The target is a DUF7455 domain-containing protein from Actinomycetes, possibly just one domain of it.

Target sequence: MENTTETTKLLVSDRCDVCGAQAYMRVQLAGGELLFCAHHGNANKAKLEPITLEWHDQSSDLNQA

The site centres on two strands and their connecting turn, from Gln28 to Phe36. It also takes in helical Asn44, Lys47 and Leu48, the stretch from Pro50 to Glu54, and loop residues including Asp17.

The binder is an antibody Fv that starts as: VH: EVQLVESGAEVKKPGSSVKVSCKASGGSWNDYMISWVRQAPGQGLEWMGRIFLEFGVARYAQKFQGRVTITADESTSTAYMELSSLRSEDTAVYYCARTDPRTYTHPFDYWGQGTTVTVSS VL: QSALTQPASVSGSLGQSVTISCTGTSSDIGRYDYFSWYQQHPGKAPNLMIYDTNRASGVSNRFSGSKSGNTASLTISGLQAEDEADYYCSSFDGKNEWVFGGGTKLTVL

The two are predicted to dock like this:
């Protein structure tokens, strides 16, 4: 039994697969996952969302000090 | 029709590197992930890592982190796996295999024919 | 060591049925609880037989997959000589790595 918020939480050590910056989005596909910073996640959302099993978005954390 | 064709067999010395290619044909290049899976003689299958072709970004099994590099060349529809610091335990058949993330249901639906890499002194 | 446990070997007579099990923990199986099964004849690449509980294209209806909890099962009915091969299960685990079972050698008697 999974709590998707708890099991998908991203940490500072999690890095965007495109650029290496801190990841704020976890995108689960059937064949694996992609991690994105907010920029790359938003840039690719329209293309990826229809094939995504789960899109976890923590980018609201960017507004915290 | 999707086909994956791998480069030819290699004989390597300990401490060197090997780079195996996997050329894809049929279907759209950018829609797939390519994984590398190896099989030592008489042993089972071992996943090494994968690349999401559209973004050119790779993930590696923790066991191979630091020794494996997976890349792709869109212009030739070819993925590459490079394994460095070779040792005798790396003697294996190396397969590329496709996952189509768009269907959510087809892990490793097409496989290359395998590339034999022999590491010997 | 494999994260997914399979018996090392199974056997059955022509025309009979066998079932191959594949067991992992919830962390070995990840969030989506699906398995896949591969058949490999000597010297050949593996072939996808079952994804989740569905047969891959071109696979005989003698092959069926099922799952319950953390265990998947591949059942082969009406055994034929050509079914003699190695069989591997696979899942996408909680560390976002593909894992394979250790493989099961099927002998047809």
């Amino acid at each position: 039994m999974e709590n998707t918020t708890e099991t998908t939480k991203l940490l500072v050590s999690d890095r965007c697969d495109v650029c290496g910056a801190q990841a704020y989005m976890r995108v689960q596909l059937a064949g694996g996952e992609l991690l994105f910073c907010a920029h790359h996640g938003n840039a690719n959302k329209a293309k990826l969302e229809p094939i995504t099993l789960e899109w976890h978005d923590q980018s609201s954390d960017l507004n915290q000090a | 029709e999707v086909q994956l064709v791998e480069s030819g067999a290699e004989v390597k010395k300990p401490g060197s590197s090997v780079k195996v290619s996997c050329k894809a044909s049929g279907g759209s290049w950018n829609d797939y992930m390519i994984s590398w899976v190896r099989q030592a003689p008489g042993q089972g299958l071992e996943w090494m890592g994968r690349i999401f072709l559209e973004f050119g970004v790779a993930r590696y099994a923790q066991k191979f982190q630091g020794r494996v590099t997976i890349t792709a060349d869109e212009s030739t529809s070819t993925a590459y796996m490079e394994l460095s610091s070779l040792r005798s335990e790396d003697t294996a058949v190396y397969y590329c295999a496709r996952t189509d993330p768009r269907t959510y249901t087809h892990p490793f639906d097409y496989w290359g024919q395998g590339t034999t890499v022999t590491v010997s002194s | 060591q494999s994260a997914l446990t399979q018996p090392a070997s199974v056997s059955g007579s022509l025309g009979q049925s066998v079932t191959i099990s594949c067991t992992g923990t919830s962390s070995d199986i990840g969030r989506y609880d699906y398995f896949s099964w591969y058949q490999q004849h000597p010297g050949k690449a593996p072939n996808l037989m079952i994804y989740d509980t569905n047969r891959a294209s071109g696979v005989s209806n003698r092959f069926s997959g099922s799952k319950s909890g953390n265990t998947a099962s591949l059942t082969i009915s009406g055994l034929q000589a050509e079914d003699e091969a190695d069989y591997y299960c696979s899942s996408f685990d909680g560390k976002n790595e593909w894992v394979f079972g250790g493989g099961t050698k099927l002998t047809v008697l």

HC and LC mark its heavy and light chains, each numbered sequentially. All structures and effects on binding described here are computed predictions, and none is measured. Each design is compared with the reference, the best design so far.

## Design 1: HC 104

What does HC p.Tyr104Lys do in CDR-H3? It is predicted to be beneficial. The starting antibody cannot be placed reliably on the target, whereas this one can. HC Lys104 only grazes target Pro50, so its contacts hardly explain the gain. The substitution is carried forward.

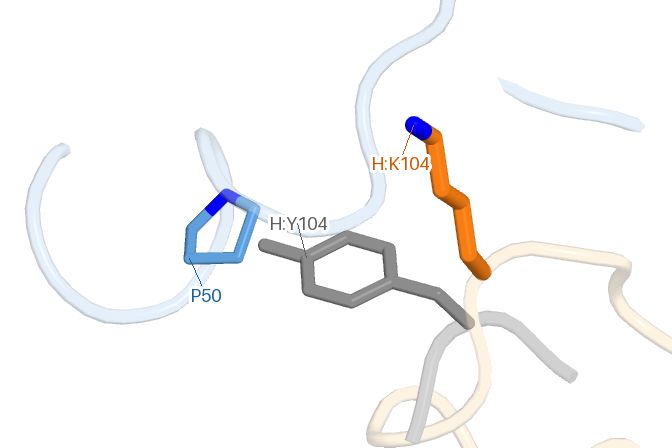
HC p.Tyr104Lys near target Pro50, with the old binder overlaid on the new pose (old side chain gray, new orange, target blue). These views use one predicted model apiece and draw its polar contacts as dashes; only those that persist from model to model count as bonds in the text.

## Design 2: HC 54 and 104

How does HC p.Glu54Leu fare alongside the reversion HC p.Lys104Tyr? Predicted binding is weaker, and the reference stands. In the reference, HC Glu54 in CDR-H2 forms a salt bridge with target Lys47, which leucine cannot do. The variant has no dependable placement, and either substitution could be responsible.

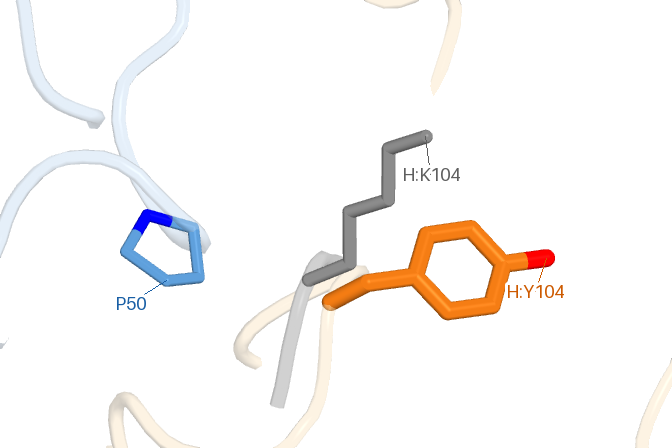
HC p.Lys104Tyr near target Pro50, with the variant overlaid on the earlier pose.

## Design 3: HC 101, LC 92 and 96

What follows from HC p.Pro101Leu with LC p.Phe92Tyr and LC p.Asn96Asp? This design scores above the reference and replaces it.

The pose shifts. In CDR-L3, LC Phe92 rests on target Ala30, whereas tyrosine, with its added hydroxyl, hydrogen-bonds to target Gln28 and covers Gly31 and Gly32. LC residue 96 trades hydrogen bonds with target Gln28 and Gly31 for one to the Glu33 backbone, despite the nearby like charge. HC Leu101, like the proline before it, makes only glancing contact. HC Arg50 takes over from HC Arg59 at the target Glu33 backbone. No single substitution can be credited.

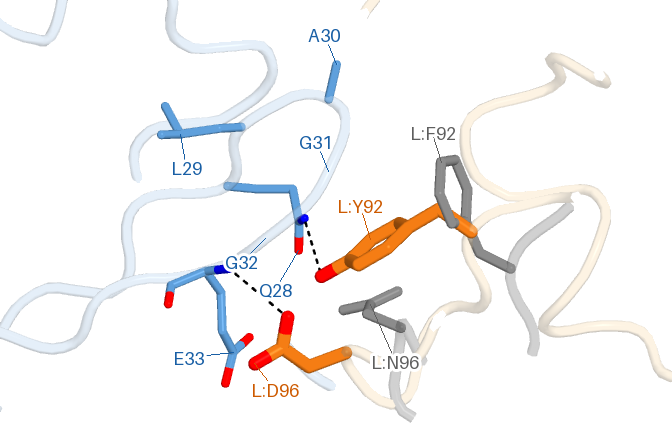
LC p.Asn96Asp and p.Phe92Tyr beside target Gln28 to Glu33, with the old binder overlaid on the new pose.

## Design 4: HC 57

What is the effect of HC p.Val57Arg in CDR-H2? It is predicted to be deleterious and is dropped. Valine lies against target Asp17. Arginine keeps that contact, adds a salt bridge to it and hydrogen-bonds to the target Cys16 backbone. These gains do not explain the result, though desolvating and ordering a long, charged side chain may cost more than they return.

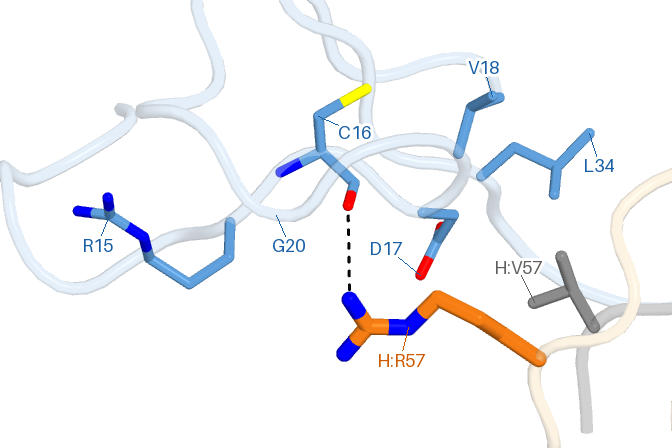
HC p.Val57Arg near target Cys16, Asp17 and Leu34.

## Design 5: HC 50

How does CDR-H2 respond to HC p.Arg50Gly? The design is a far poorer predicted binder and is set aside. Glycine loses arginine's hydrogen bond to the target Glu33 backbone, and LC Asp96 stops packing against that residue. HC Arg59 picks up the backbone bond, but apparently cannot replace a side chain reaching from position 50.

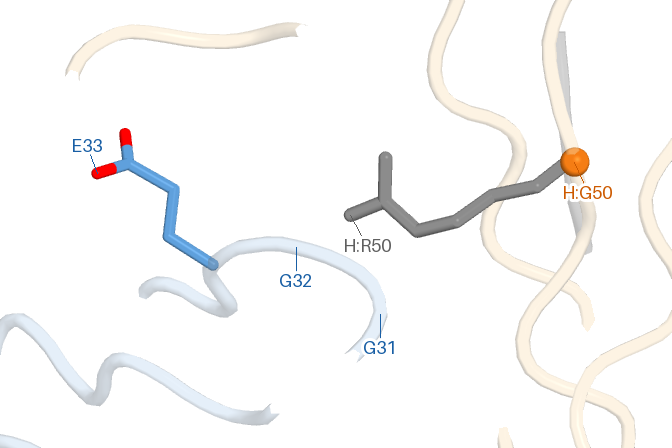
HC p.Arg50Gly beside target Gly31, Gly32 and Glu33.

## Design 6: LC 31

Does LC p.Arg31Asn in CDR-L1 make a difference? It is predicted to be neutral, so the reference stays. Arginine's salt bridge with target Glu54 disappears, and asparagine finds no lasting contact. The bridge seems to contribute little, as is common for charge pairs open to water.

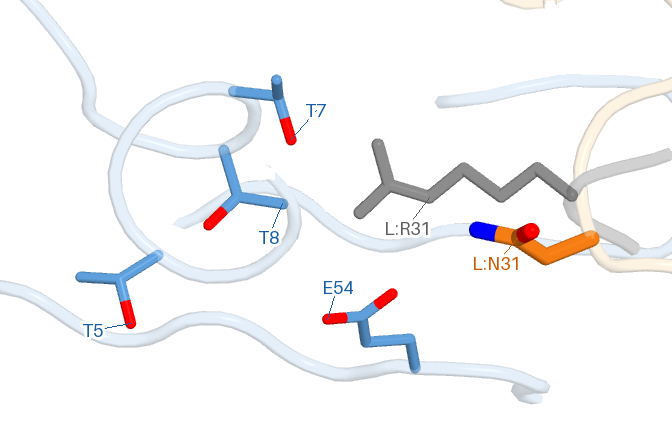
LC p.Arg31Asn with target Thr5, Thr7, Thr8 and Glu54.

## Design 7: LC 28

What about LC p.Asp28Thr in the same loop? Predicted binding is about the same, and the substitution is not kept. Neither side chain engages the target consistently, which fits a position outside the interface.

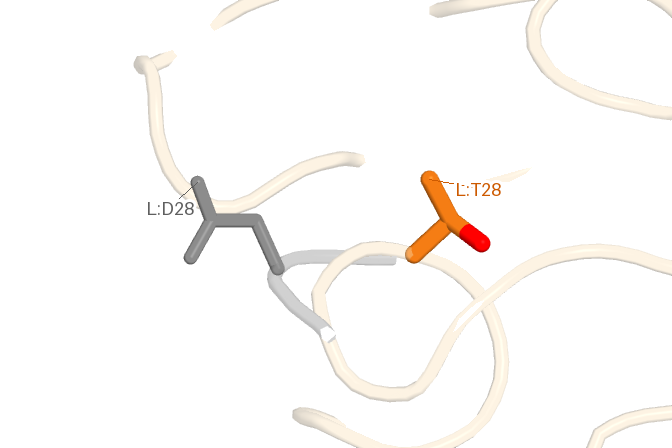
LC p.Asp28Thr, with the old binder overlaid on the new pose and no target residue close enough to draw.

## Design 8: HC 50

What happens with HC p.Arg50Lys, which preserves the charge? The design scores below the reference, so arginine stays. Lysine bonds to the backbone of target Gly31 instead of Glu33, and LC Trp98 loses its own bond to that glycine. Taken with design 5, this suggests that arginine's reach and hydrogen-bonding geometry matter beyond its charge.

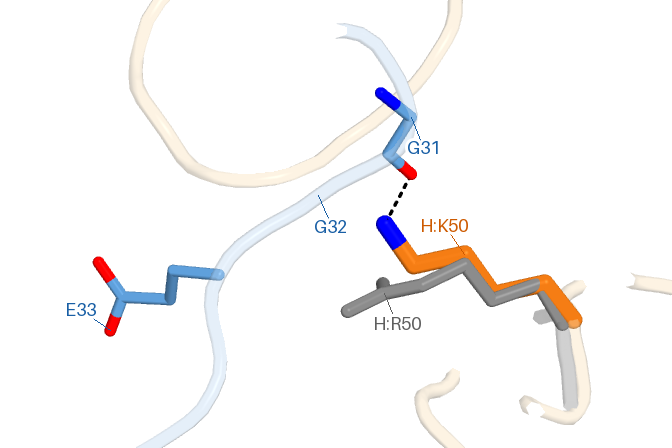
HC p.Arg50Lys beside target Gly31, Gly32 and Glu33.

## Design 9: HC 52

How does HC p.Phe52Trp fare in CDR-H2? This design is expected to be a weaker binder and is not retained. Phenylalanine nestles against target Leu29, Gly32 and Leu34, while tryptophan meets Leu34, Phe36 and Leu48. LC Tyr92 and LC Trp98 each lose an interaction with target Gly31, so the larger ring may ease the antibody away from the turn.

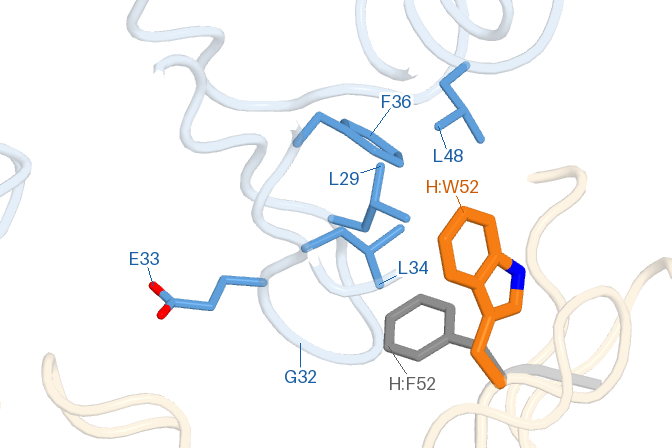
HC p.Phe52Trp among target Leu29, Leu34, Phe36 and Leu48.

## Design 10: HC 106 and 107

What do HC p.His106Pro and HC p.Pro107Ala do together in CDR-H3? Predicted binding is far stronger, and this becomes the reference.

HC Pro106 sits against target Ala30, as histidine does, and neither residue at HC 107 holds a target contact. The gains appear elsewhere: HC Thr99 meets target Ala30, HC Leu101 settles on target Leu29, and HC Phe52 adds target Glu33. Because proline restricts the backbone, moving it plausibly reshapes the loop to fit the turn, although the two substitutions cannot be separated.

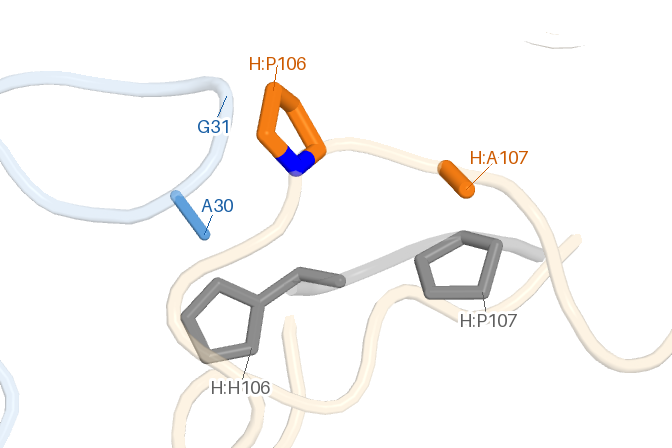
HC p.His106Pro and p.Pro107Ala near target Ala30 and Gly31.

## Design 11: HC 101 and 104, LC 96

What results from combining HC p.Leu101Ser, HC p.Lys104Tyr and LC p.Asp96Asn? The design scores far below the reference and is discarded.

It can no longer be placed reliably. In the reference, HC Leu101 covers target Leu29 and Ala30, and LC Asp96 bonds to the target Glu33 backbone. HC Lys104 by now bonds to the target Pro50 backbone and lies along Ile51 and Leu53. Small, polar serine probably suits the nonpolar patch poorly, but no cause is isolated. Notably, every design with HC Tyr104 lacks a dependable pose.

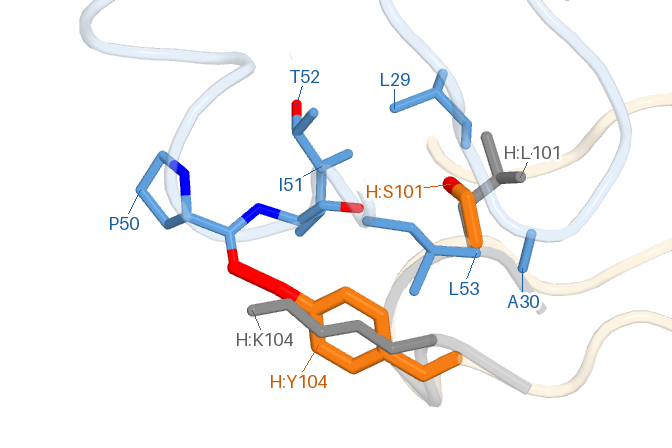
HC p.Lys104Tyr and p.Leu101Ser with target Leu29, Ala30 and Pro50 to Leu53.

## Design 12: HC 55 and 102, LC 31

Where do HC p.Phe55Gln, HC p.Arg102Tyr and LC p.Arg31Asp lead? Together they are predicted to be neutral, and none is kept. HC Phe55 touches target Leu34, Phe36, Asn44 and Leu48, of which glutamine retains only Leu34. HC Tyr102 leans on target Ile51, which arginine merely brushes, and LC Asp31 gives up the bridge to target Glu54. Gains and losses may cancel, or each may be small.

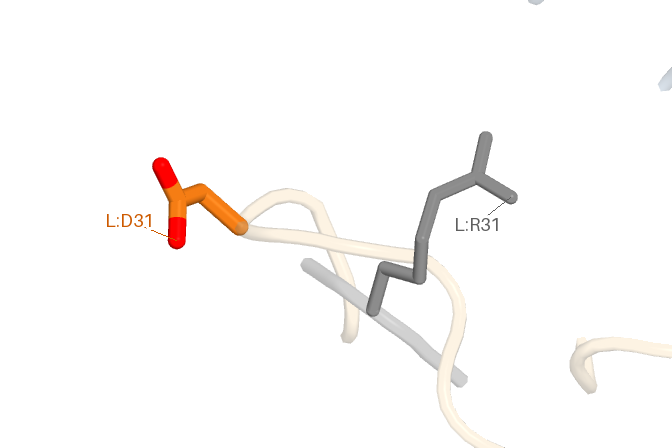
LC p.Arg31Asp, with the old binder overlaid on the new pose and no target residue within drawing range.

## Design 13: LC 92

What does LC p.Tyr92Gln change? It gives a poorer predicted binder, so tyrosine stays. Glutamine bonds to the target Gly31 backbone, but lacks tyrosine's hydrogen bond to Gln28 and its packing over Gln28, Gly31 and Gly32. HC Leu101 also loses target Ala30. Glycines leave the backbone exposed, and a flat ring probably covers it better than a flexible amide.

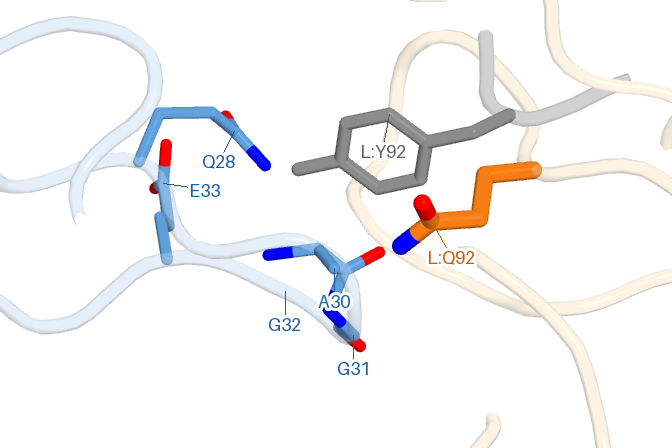
LC p.Tyr92Gln beside target Gln28, Gly31 and Gly32.

## Design 14: HC 52, LC 31 and 92

How do HC p.Phe52Tyr, LC p.Arg31Leu and LC p.Tyr92His compare with the reference? Predicted binding is weaker, and all are dropped. HC Tyr52 keeps target Leu29 and Leu34 but exchanges Gly32 and Glu33 for Leu48. LC His92 engages only target Gly31. Target Glu54 loses both its salt bridge and its hydrogen bond from LC Tyr32. The looser hold on the strands echoes designs 9 and 13, though the loss cannot be assigned to one substitution.

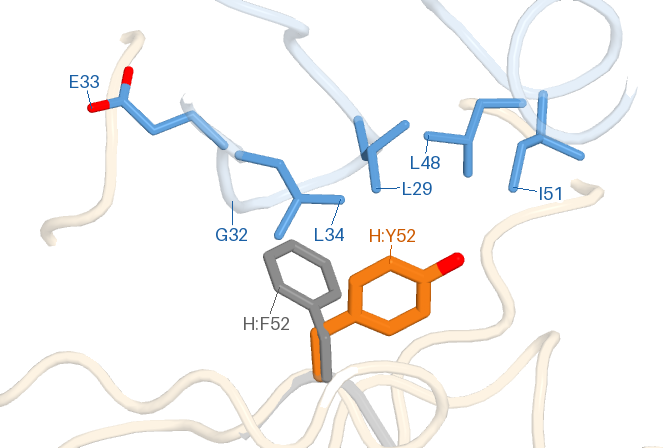
HC p.Phe52Tyr among target Leu29, Gly32, Glu33, Leu34 and Leu48.

## Design 15: HC 57, 101 and 102

What comes of HC p.Val57Leu, HC p.Leu101Val and HC p.Arg102His? The set is predicted to be deleterious and is not adopted. HC Leu57 adds target Val18 and Phe36 to valine's contacts, and HC His102 rests on target Ile51. However, the shorter HC Val101 loses target Leu29 and only skims Ala30. HC Thr99 leaves target Ala30, and HC Lys104 loses its backbone bond. The CDR-H3 losses may outweigh the added packing.

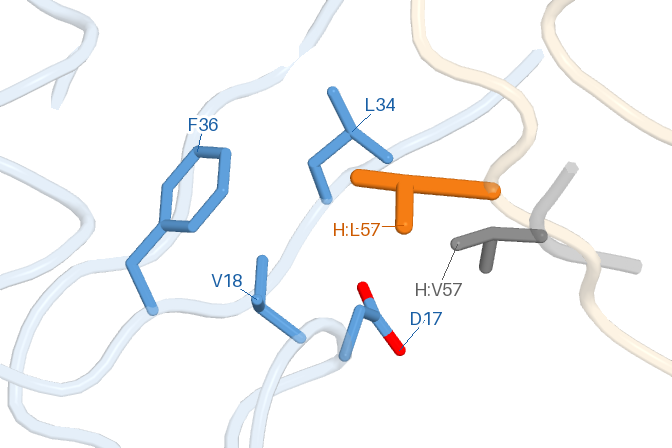
HC p.Val57Leu near target Asp17, Val18, Leu34 and Phe36.

## What the target wants

Design 10 is the best overall and a far better predicted binder than the start, with an interface modelled at moderate confidence. It carries HC p.Pro101Leu, p.Tyr104Lys, p.His106Pro and p.Pro107Ala, plus LC p.Phe92Tyr and p.Asn96Asp.

Final sequence: VH: EVQLVESGAEVKKPGSSVKVSCKASGGSWNDYMISWVRQAPGQGLEWMGRIFLEFGVARYAQKFQGRVTITADESTSTAYMELSSLRSEDTAVYYCARTDLRTKTPAFDYWGQGTTVTVSS VL: QSALTQPASVSGSLGQSVTISCTGTSSDIGRYDYFSWYQQHPGKAPNLMIYDTNRASGVSNRFSGSKSGNTASLTISGLQAEDEADYYCSSYDGKDEWVFGGGTKLTVL

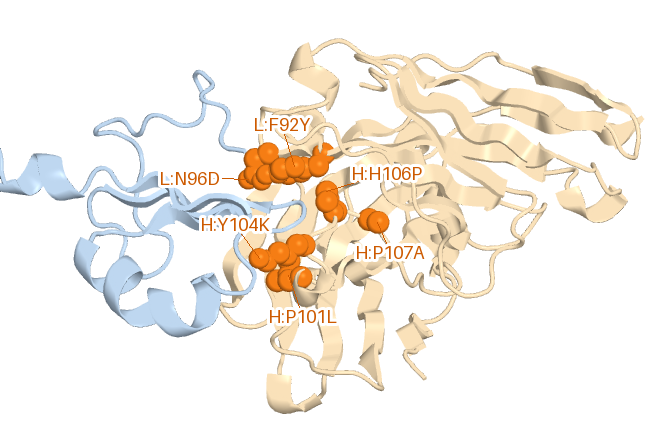
The final complex, with the target pale blue, the binder pale orange and side chains that differ from the start as orange spheres.

The predictions favor a close fit around target Gln28 to Leu34, built from packing and hydrogen bonds to backbone. Single substitutions support arginine at HC 50, phenylalanine at HC 52 and tyrosine at LC 92, flanked by compact valine at HC 57 and lysine at HC 104. Combined substitutions support leucine at HC 101, proline and alanine at HC 106 and 107, aspartate at LC 96 and, tentatively, HC Glu54 opposite target Lys47. HC Met33 and LC Trp98 also meet the turn but remain untested.

The predictions disfavor shortening HC 50, enlarging HC 52 or 57, restoring tyrosine at HC 104, and placing glutamine or histidine at LC 92. LC 28 and 31 appear tolerant, and salt bridges alone are a poor guide to predicted binding at this site.